Researcher: What is the target, and where does the binder sit?

Modeller: It is a putative pre-16S rRNA nuclease from Candidatus Kinetoplastibacterium, possibly a single domain. The binder, a 117-residue nanobody, lies against a helix and the neighbouring loop and strand. All structures and binding outcomes here are computed, not measured.

Researcher: The target sequence is MLQEVLLSFDYGTKKIGVGIGNTFSFIAKPLEIIFCKNNDFFARIGFLIKYWDVRMVIVGHSLDLDRKEQEITGLIYHFADQLIRRFGVKVEFVDESYSSIEAQQIVKNGNDDAIAAAIILQRYLDDLYFHGDFN

The starting nanobody, numbered sequentially rather than by an antibody scheme, is QVQLQESGGGLVQPGGSLRLSCAASGSVSSSDPRGWYRQAPGKQREPVAISAGNGRTYYAEPVKGRFTISRDNAQNKVYLQMNSLKPEDTAVYYCWLMKTRPIESSWGQGTQVTVSS

This is the structural model for those sequences.
Amino acid sequence: MLQEVLLSFDYGTKKIGVGIGNTFSFIAKPLEIIFCKNNDFFARIGFLIKYWDVRMVIVGHSLDLDRKEQEITGLIYHFADQLIRRFGVKVEFVDESYSSIEAQQIVKNGNDDAIAAAIILQRYLDDLYFHGDFN
Amino acid sequence: QVQLQESGGGLVQPGGSLRLSCAASGSVSSSDPRGWYRQAPGKQREPVAISAGNGRTYYAEPVKGRFTISRDNAQNKVYLQMNSLKPEDTAVYYCWLMKTRPIESSWGQGTQVTVSS
């Protein structure tokens, strides 16, 4: 199994939460929050992708829109497209369903977007580990 | 291999309306998000309206309340009804569709919309 570092994004119009993980430990951790105020947040994302030699990123995608504004859903598709076009990375969506209430409990306090991104990535890594028969 | 063909662009006076249509051909699914981007002279291409596969819609702030996206899944068409048009809406409008497994965007050739007196 090839060891890879992955990033995850909890996209928002004001802030983007960033998580980091890998396919060696299958552990995800919060990395940072990128603030979107008139800054080229794609420049920061590009730096992280290059620094960690990332080839795949995970973007949270709500199939149940009760947790996110309807308008952010459309912007998530645009964000994913821009990641591919700008950086040549593979992008995968991970569902942020209602059944992840424990993650929302942490994020409900409004300031832990990096934690939300880590939870998104951890779900992906768990699913990858489970399907990959790593035993 | 998704091919997209726009129609319905043209010249219109401020306050007027236009309806854009986009026919999609190839391997498309109703779950594939699709919609419209635009590019004004000297600006980057930007999303205008997106119809997600789950029925949710996105509208860019300058067009909210004036533009309406809709689609006909049986005919693989997506529409943009543009009302109360302003000179600032002058742009080339592109139909867009994204396959999500794997993620891949497809674009139409664009149709010019010009809003001028």
């Amino acid at each position: 199994m090839l060891q890879e570092v992955l990033l995850s994004f909890d996209y928002g119009t004001k802030k983007i939460g960033v998580g980091i993980g890998n396919t060696f430990s299958f552990i995800a951790k919060p990395l940072e929050i990128i603030f979107c105020k008139n800054n080229d947040f794609f420049a920061r994302i590009g730096f992280l992708i290059k620094y960690w030699d990332v080839r795949m990123v995970i973007v949270g995608h709500s199939l149940d829109l009760d947790r996110k504004e309807q308008e952010i859903t459309g912007l998530i598709y645009h964000f994913a497209d821009q990641l591919i076009r700008r950086f040549g990375v593979k992008v995968e969506f991970v569902d942020e369903s209602y059944s992840s209430i424990e993650a929302q409990q942490i994020v409900k306090n409004g300031n832990d977007d990096a934690i939300a991104a880590a939870i998104i990535l951890q779900r992906y890594l768990d699913d990858l580990y489970f399907h990959g028969d790593f035993n | 291999q998704v091919q997209l063909q726009e129609s319905g662009g043209g010249l219109v006076q401020p306050g007027g309306s236009l309806r854009l249509s986009c026919a999609a051909s190839g391997s498309v699914s109703s779950s594939d998000p699709r919609g419209w981007y635009r590019q004004a002279p000297g600006k980057q291409r930007e999303p205008v309206a997106i119809s997600a596969g789950n029925g949710r819609t996105y509208y860019a702030e300058p067009v909210k309340g004036r533009f309406t996206i809709s689609r006909d899944n049986a005919q693989n068409k997506v529409y943009l009804q543009m009302n109360s048009l302003k000179p600032e809406d002058t742009a080339v409008y592109y139909c867009w569709l994204m396959k999500t497994r794997p993620i891949e965007s497809s674009w139409g050739q664009g149709t010019q919309v010009t809003v001028s007196s």

What holds them together?

Modeller: The binder's Pro33, Ala52, Trp96 and Met98 gather around the target's Tyr77, while its framework Tyr37 and Pro47 meet His78. CDR2 covers target residues from Leu65 to Leu75, and CDR3 reaches Asp81, Ile84, Val91 and Phe93.

Researcher: For the first round, assess whether R56N, T57N and Y58R in CDR2 damage binding.

Modeller: They do; predicted binding suffers greatly. The binder's Arg56 lies against the target's Leu65, Thr57 hydrogen-bonds to Gln70, and Tyr58 covers Glu71, Gly74 and Leu75. The variant has no reliable placement, and the three substitutions cannot be separated.

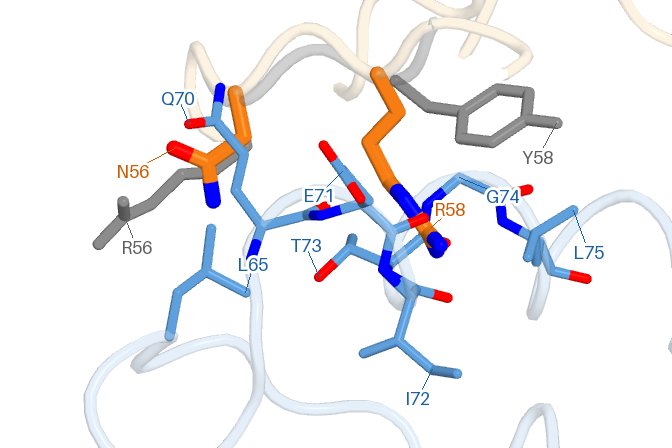
Y58R and R56N overlaid on the earlier pose near the target's Leu65, Gln70, Glu71 and Leu75, with old side chains gray, new ones orange and target residues blue. Throughout, dashed lines are the polar contacts of just the one model drawn; a bond that most other predictions lack is treated as absent in the text.

Researcher: What do P33L and I50S do to binding?

Modeller: They sharply weaken it in the prediction. The binder's Pro33, in CDR1, rests on the target's Tyr77, and Ile50, in CDR2, on Gly74. No convincing complex emerges afterwards. Leucine may crowd the tyrosine, or serine may leave a gap over the glycine.

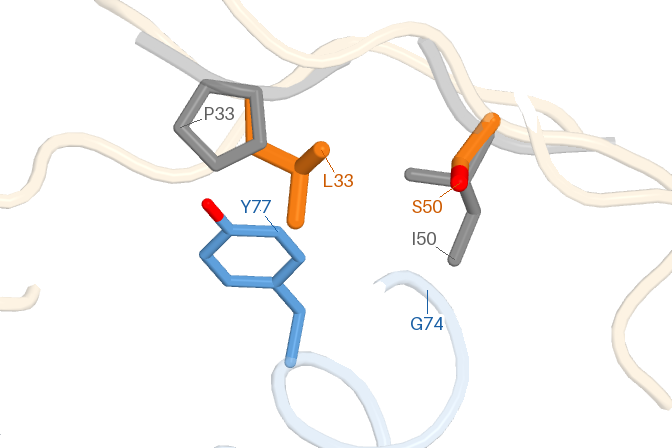
P33L and I50S overlaid on the earlier pose beside the target's Gly74 and Tyr77.

Researcher: Does S105A in CDR3 disrupt association with the target?

Modeller: Yes, predicted association is severely disrupted. The binder's Ser105 hydrogen-bonds to the target's Asp81, and with alanine the pose becomes uncertain. Only a hydroxyl is removed, which suggests that this bond matters.

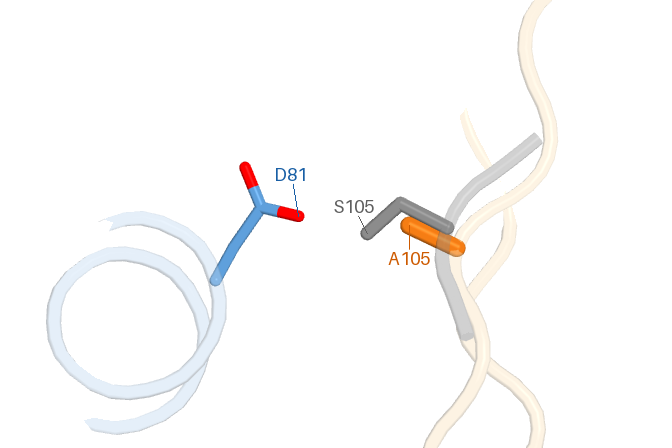
S105A beside the target's Asp81.

Researcher: Assess whether Y58R alone damages binding.

Modeller: It does; modelled binding suffers badly. The tyrosine's contacts with the target's Glu71, Gly74 and Leu75 give way to no dependable pose. Arginine might pair with the glutamate, but its charge probably suits the nonpolar part of this patch poorly. This substitution could suffice to explain the first round.

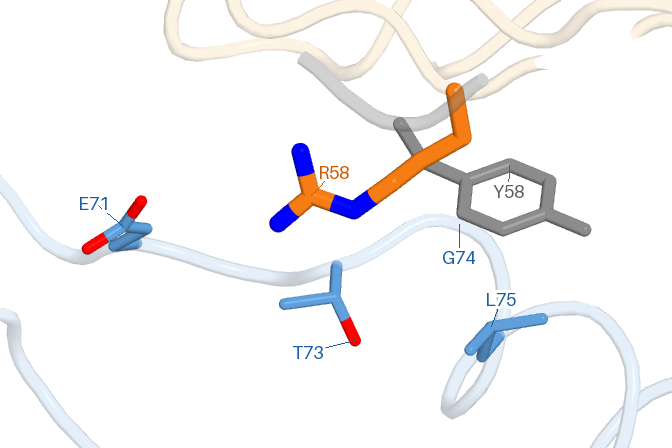
Y58R near the target's Glu71, Gly74 and Leu75.

Researcher: What do R56S and M98F do to binding?

Modeller: They strengthen predicted binding, giving a new best design so far. The binder's Ser56 trades arginine's Leu65 contact for one with the target's Gln70, hydrogen-bonding to its backbone. In CDR3, Phe98 keeps methionine's contacts with Tyr77 and Asp81 and adds Ile84 and Phe93, plausibly because a ring fits this aromatic, greasy surface. The binder's Trp96 also gains a hydrogen bond to Asp81, while Tyr58 leaves Gly74. Either substitution could be responsible, and both carry forward.

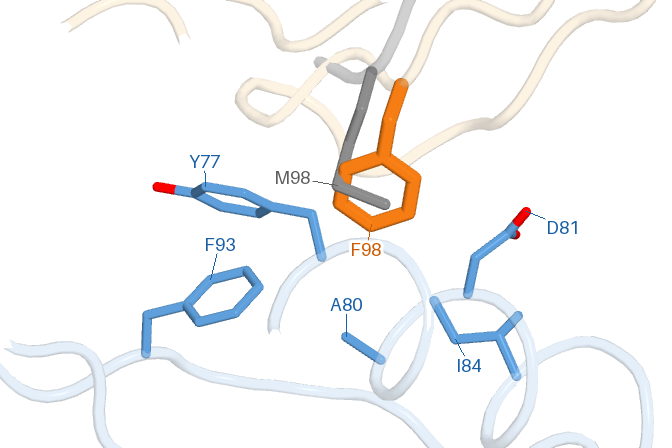
M98F among the target's Tyr77, Asp81, Ile84 and Phe93.

Researcher: Do N54L and F98H disrupt association?

Modeller: Yes, it is predicted to be much poorer, with no settled pose. The binder's Asn54, in CDR2, only grazes the target's Thr73, whereas Phe98 is well engaged. Histidine may be too polar beside the target's Ile84 and Phe93, though the leucine could contribute.

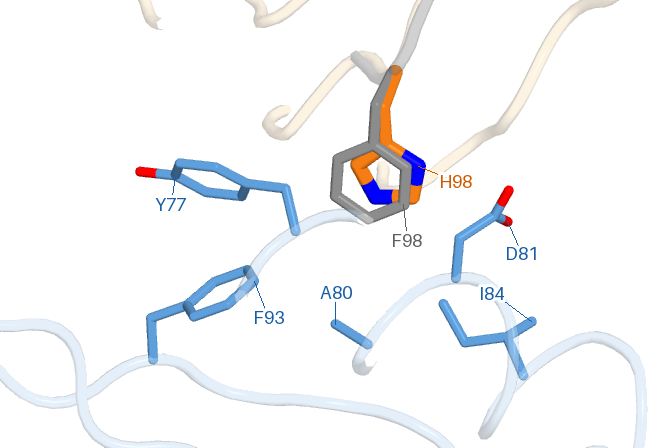
F98H overlaid on the earlier pose among the target's Tyr77, Asp81, Ile84 and Phe93.

Researcher: Assess whether I50M and S56Q damage binding.

Modeller: They do; expected binding falls steeply, and the variant cannot be placed with confidence. Methionine replaces the binder's branched Ile50 over the target's Gly74, and glutamine replaces the serine bonded to Gln70's backbone. Either longer chain might spoil a close fit.

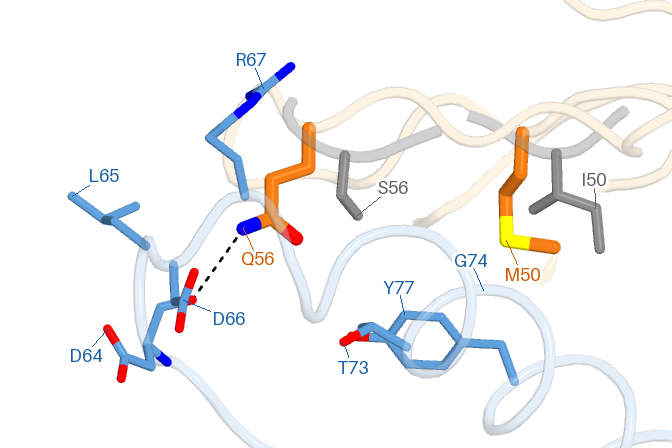
S56Q and I50M near the target's Leu65, Thr73, Gly74 and Tyr77.

Researcher: What does Y58V do to binding?

Modeller: It weakens predicted binding, so tyrosine stays. Valine keeps the contact with the target's Leu75 and adds Gly74, and the binder's Asn54 gains a hydrogen bond to Thr73. However, the framework's Lys64 loses its salt bridge to the target's Glu71, which may outweigh those gains.

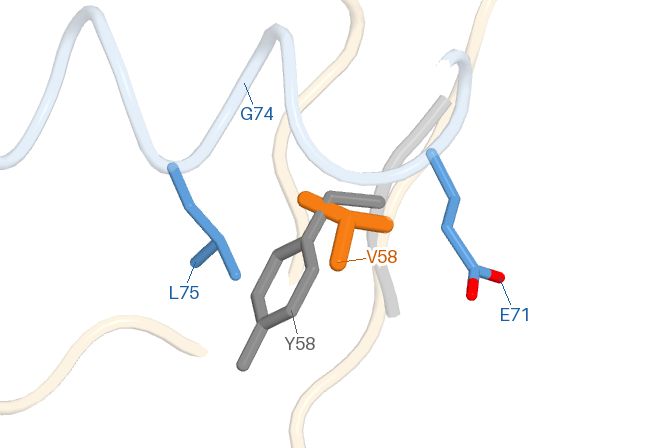
Y58V beside the target's Glu71, Gly74 and Leu75.

Researcher: Do W96L and F98N in CDR3 disrupt association?

Modeller: Yes, heavily, and the prediction offers no trustworthy arrangement. Both binder rings against the target's Tyr77 disappear at once. Leucine also cannot donate tryptophan's hydrogen bond to Asp81, and asparagine offers little nonpolar surface to Phe93. Either loss could be decisive.

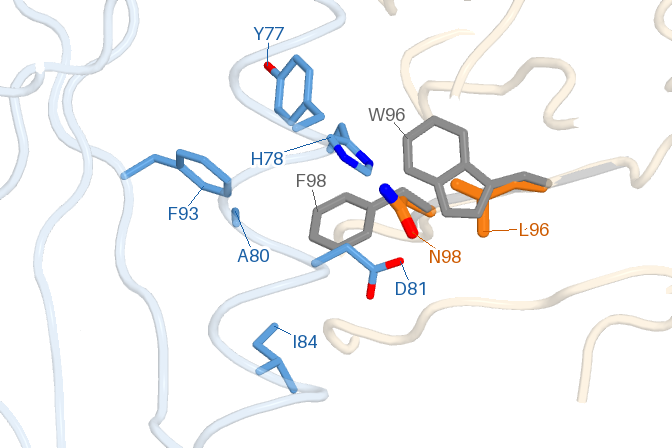
F98N and W96L overlaid on the earlier pose near the target's Tyr77, Asp81 and Phe93.

Researcher: Assess whether I50T and W96I damage binding.

Modeller: They do; computed binding is far worse, and no clear pose remains. Threonine puts a smaller, more polar group over the target's Gly74. Isoleucine has neither tryptophan's broad face for Tyr77 nor its NH for Asp81. The two effects remain entangled.

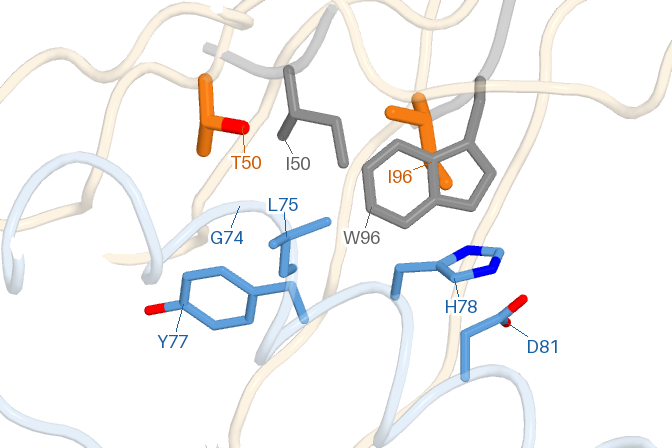
W96I and I50T near the target's Gly74, Tyr77 and Asp81.

Researcher: What does P33S do to binding?

Modeller: It strengthens modelled binding, and this becomes the best design so far. Serine touches the target's Tyr77 as proline does. Elsewhere, the binder's Asn54 gains a hydrogen bond to Thr73 and its Thr100 meets Phe93, while Phe98 loses Ile84. Replacing the rigid proline may let the loops settle differently.

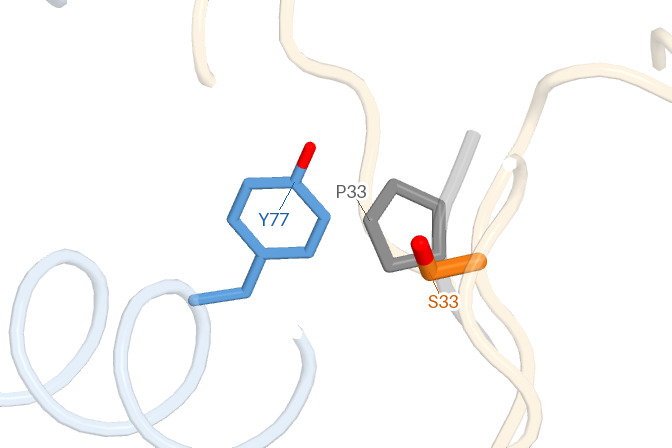
P33S beside the target's Tyr77.

Researcher: Do T57V, Y58H and I103A disrupt association?

Modeller: No, predicted association is promoted, and all three join the best design so far. The binder's Thr57 by now only skims the target's Glu71, and valine is similarly peripheral. His58 keeps tyrosine's contact with Leu75. In CDR3, Ala103 retains Val91 but gives up isoleucine's reach to Ile84 and Phe93, while the binder's Ala52 regains Tyr77. These contacts do not clearly explain the gain or single out a substitution.

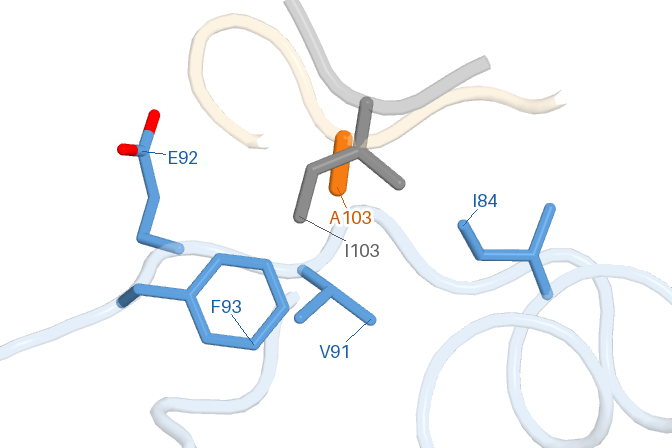
I103A near the target's Ile84, Val91 and Phe93.

Researcher: Assess whether V57K and H58M damage binding.

Modeller: They don't; predicted binding is about the same, and the best design so far stands. The binder's Lys57, like valine, merely brushes the target's Gln70 and Glu71. Met58 keeps Leu75 and adds Glu71, so a ring appears dispensable here.

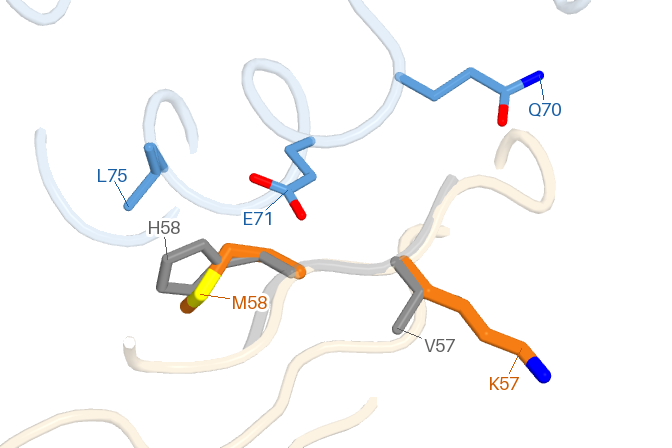
H58M and V57K beside the target's Gln70, Glu71 and Leu75.

Researcher: What do V57Y and W96N do to binding?

Modeller: They weaken it greatly in the prediction, leaving the placement unresolved. The binder's Val57 is marginal, whereas Trp96 engages the target's Tyr77 and Asp81. Asparagine can donate a hydrogen bond but lacks tryptophan's reach and surface. That is the likelier cause, although the bulky Tyr57 cannot be excluded.

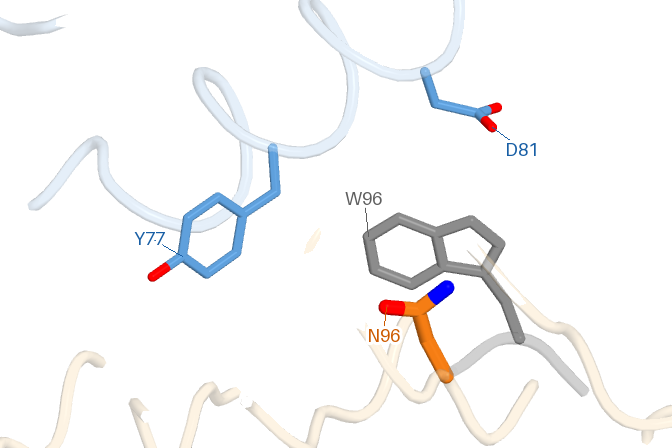
W96N near the target's Tyr77 and Asp81.

Researcher: Do V57T, H58W and F98L disrupt association?

Modeller: Yes, predicted association is far poorer, although a pose persists. The binder's Thr57 stays peripheral, Trp58 spreads from the target's Leu75 onto Glu71 and Gly74, and Leu98 keeps Tyr77 and Phe93 but loses Asp81. Trp96 presses closer against Asp81, and Ala103 gains a backbone hydrogen bond with Val91. Meanwhile the binder's Ala52 and Asn54 lose their contact and hydrogen bond, respectively, with Thr73, and Thr100 leaves Tyr77. Perhaps the larger ring or the smaller leucine shifts the binder off its best fit.

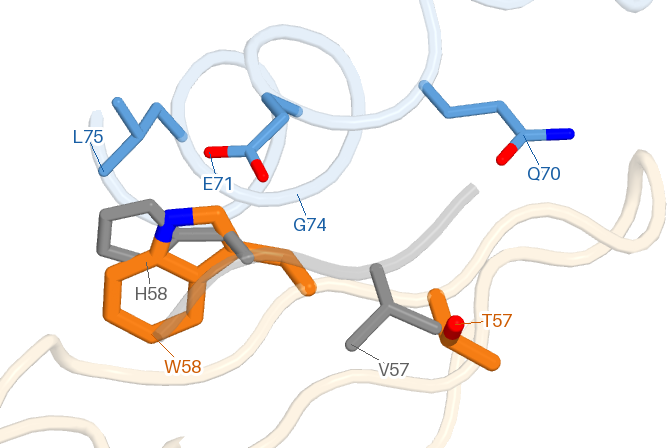
H58W and V57T beside the target's Gln70, Glu71, Gly74 and Leu75.

Researcher: Assess whether S33R damages binding.

Modeller: It does; expected binding suffers severely. The binder's Ser33 now makes only glancing contact with the target's Tyr77, yet arginine leaves no credible pose. There is probably too little room for a long, charged side chain.

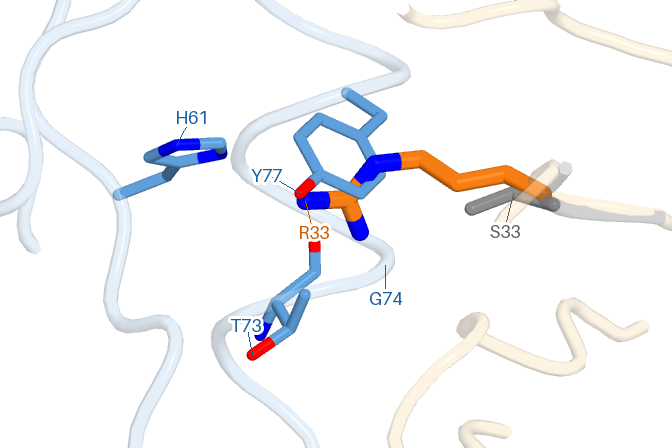
S33R overlaid on the earlier pose near the target's His61, Thr73, Gly74 and Tyr77.

Researcher: What do S33N and R101S do to binding?

Modeller: Nothing notable; predicted binding holds steady, and neither is kept. The binder's Asn33 sits more firmly against the target's Tyr77 than serine does, apparently still compact enough to fit. Position 101, in CDR3, makes no lasting contact as arginine or serine.

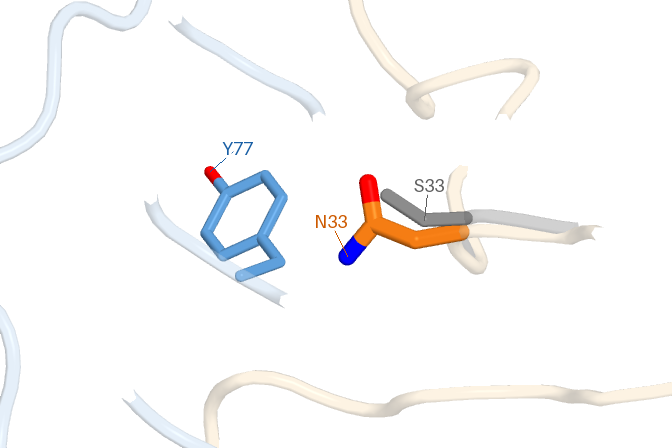
S33N beside the target's Tyr77.

Researcher: Do I50R and G55S in CDR2 disrupt association?

Modeller: Yes, drastically in the prediction, with no well-defined complex. The binder's Ile50 lies on the target's Gly74, where arginine would probably bury a bulky charge against the helix. Gly55 hardly reaches Leu65, but serine could strain its turn, so the cause is uncertain.

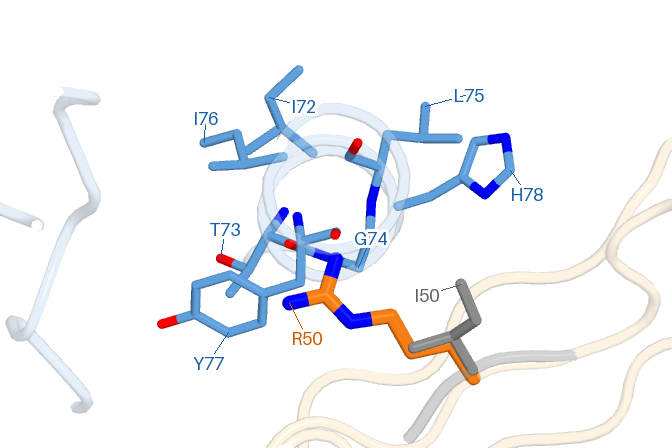
I50R overlaid on the earlier pose near the target's Thr73, Gly74, Leu75 and Tyr77.

Researcher: Which design is best overall?

Modeller: The one from round twelve, carrying P33S, R56S, T57V, Y58H, M98F and I103A. It is predicted to bind far better than the start, with a confidently modelled interface.

Its sequence is QVQLQESGGGLVQPGGSLRLSCAASGSVSSSDSRGWYRQAPGKQREPVAISAGNGSVHYAEPVKGRFTISRDNAQNKVYLQMNSLKPEDTAVYYCWLFKTRPAESSWGQGTQVTVSS

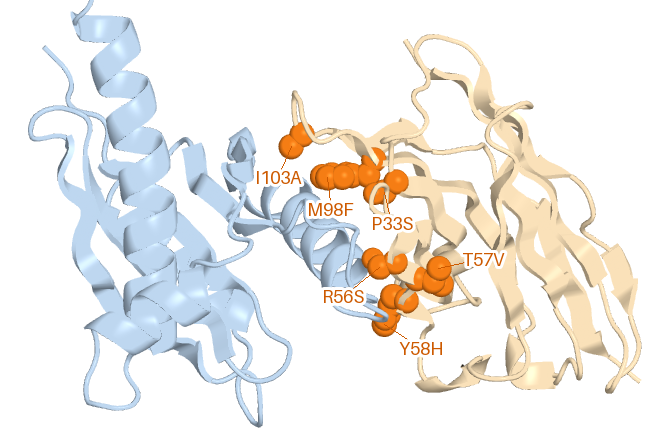
The final complex, with the target pale blue, the binder pale orange and side chains that differ from the start as orange spheres.

Researcher: What does this target want from a binder?

Modeller: The predictions favor aromatic cover for the target's Tyr77 and Phe93, and hydrogen-bond donors for its Asp81. The binder's Trp96 and Phe98 supply the rings, supported by Thr100, while Trp96 and Ser105 supply the donors. The Ser105 hydroxyl has direct support. Replacements of Trp96 and Phe98 all fare badly, but always alongside other substitutions. The same caveat applies to Ile50, whose branched, nonpolar side chain seems to suit the target's Gly74.

Around that core, the favored design keeps the binder's Tyr37 and Pro47 on His78, Asn54 bonded to Thr73, and Lys64 paired with Glu71. Binder position 33 favors a compact polar residue, serine or perhaps asparagine. Position 58 accepts histidine, tyrosine or methionine against the target's Leu75, with valine less suitable. Positions 57 and 101 look more permissive, and alanine suffices at 103.

The predictions argue against arginine at 33 or 58, and probably at 50, and against removing the binder's partners for Asp81. Extra contact at one position is no guarantee of better predicted binding, since it can come with losses elsewhere.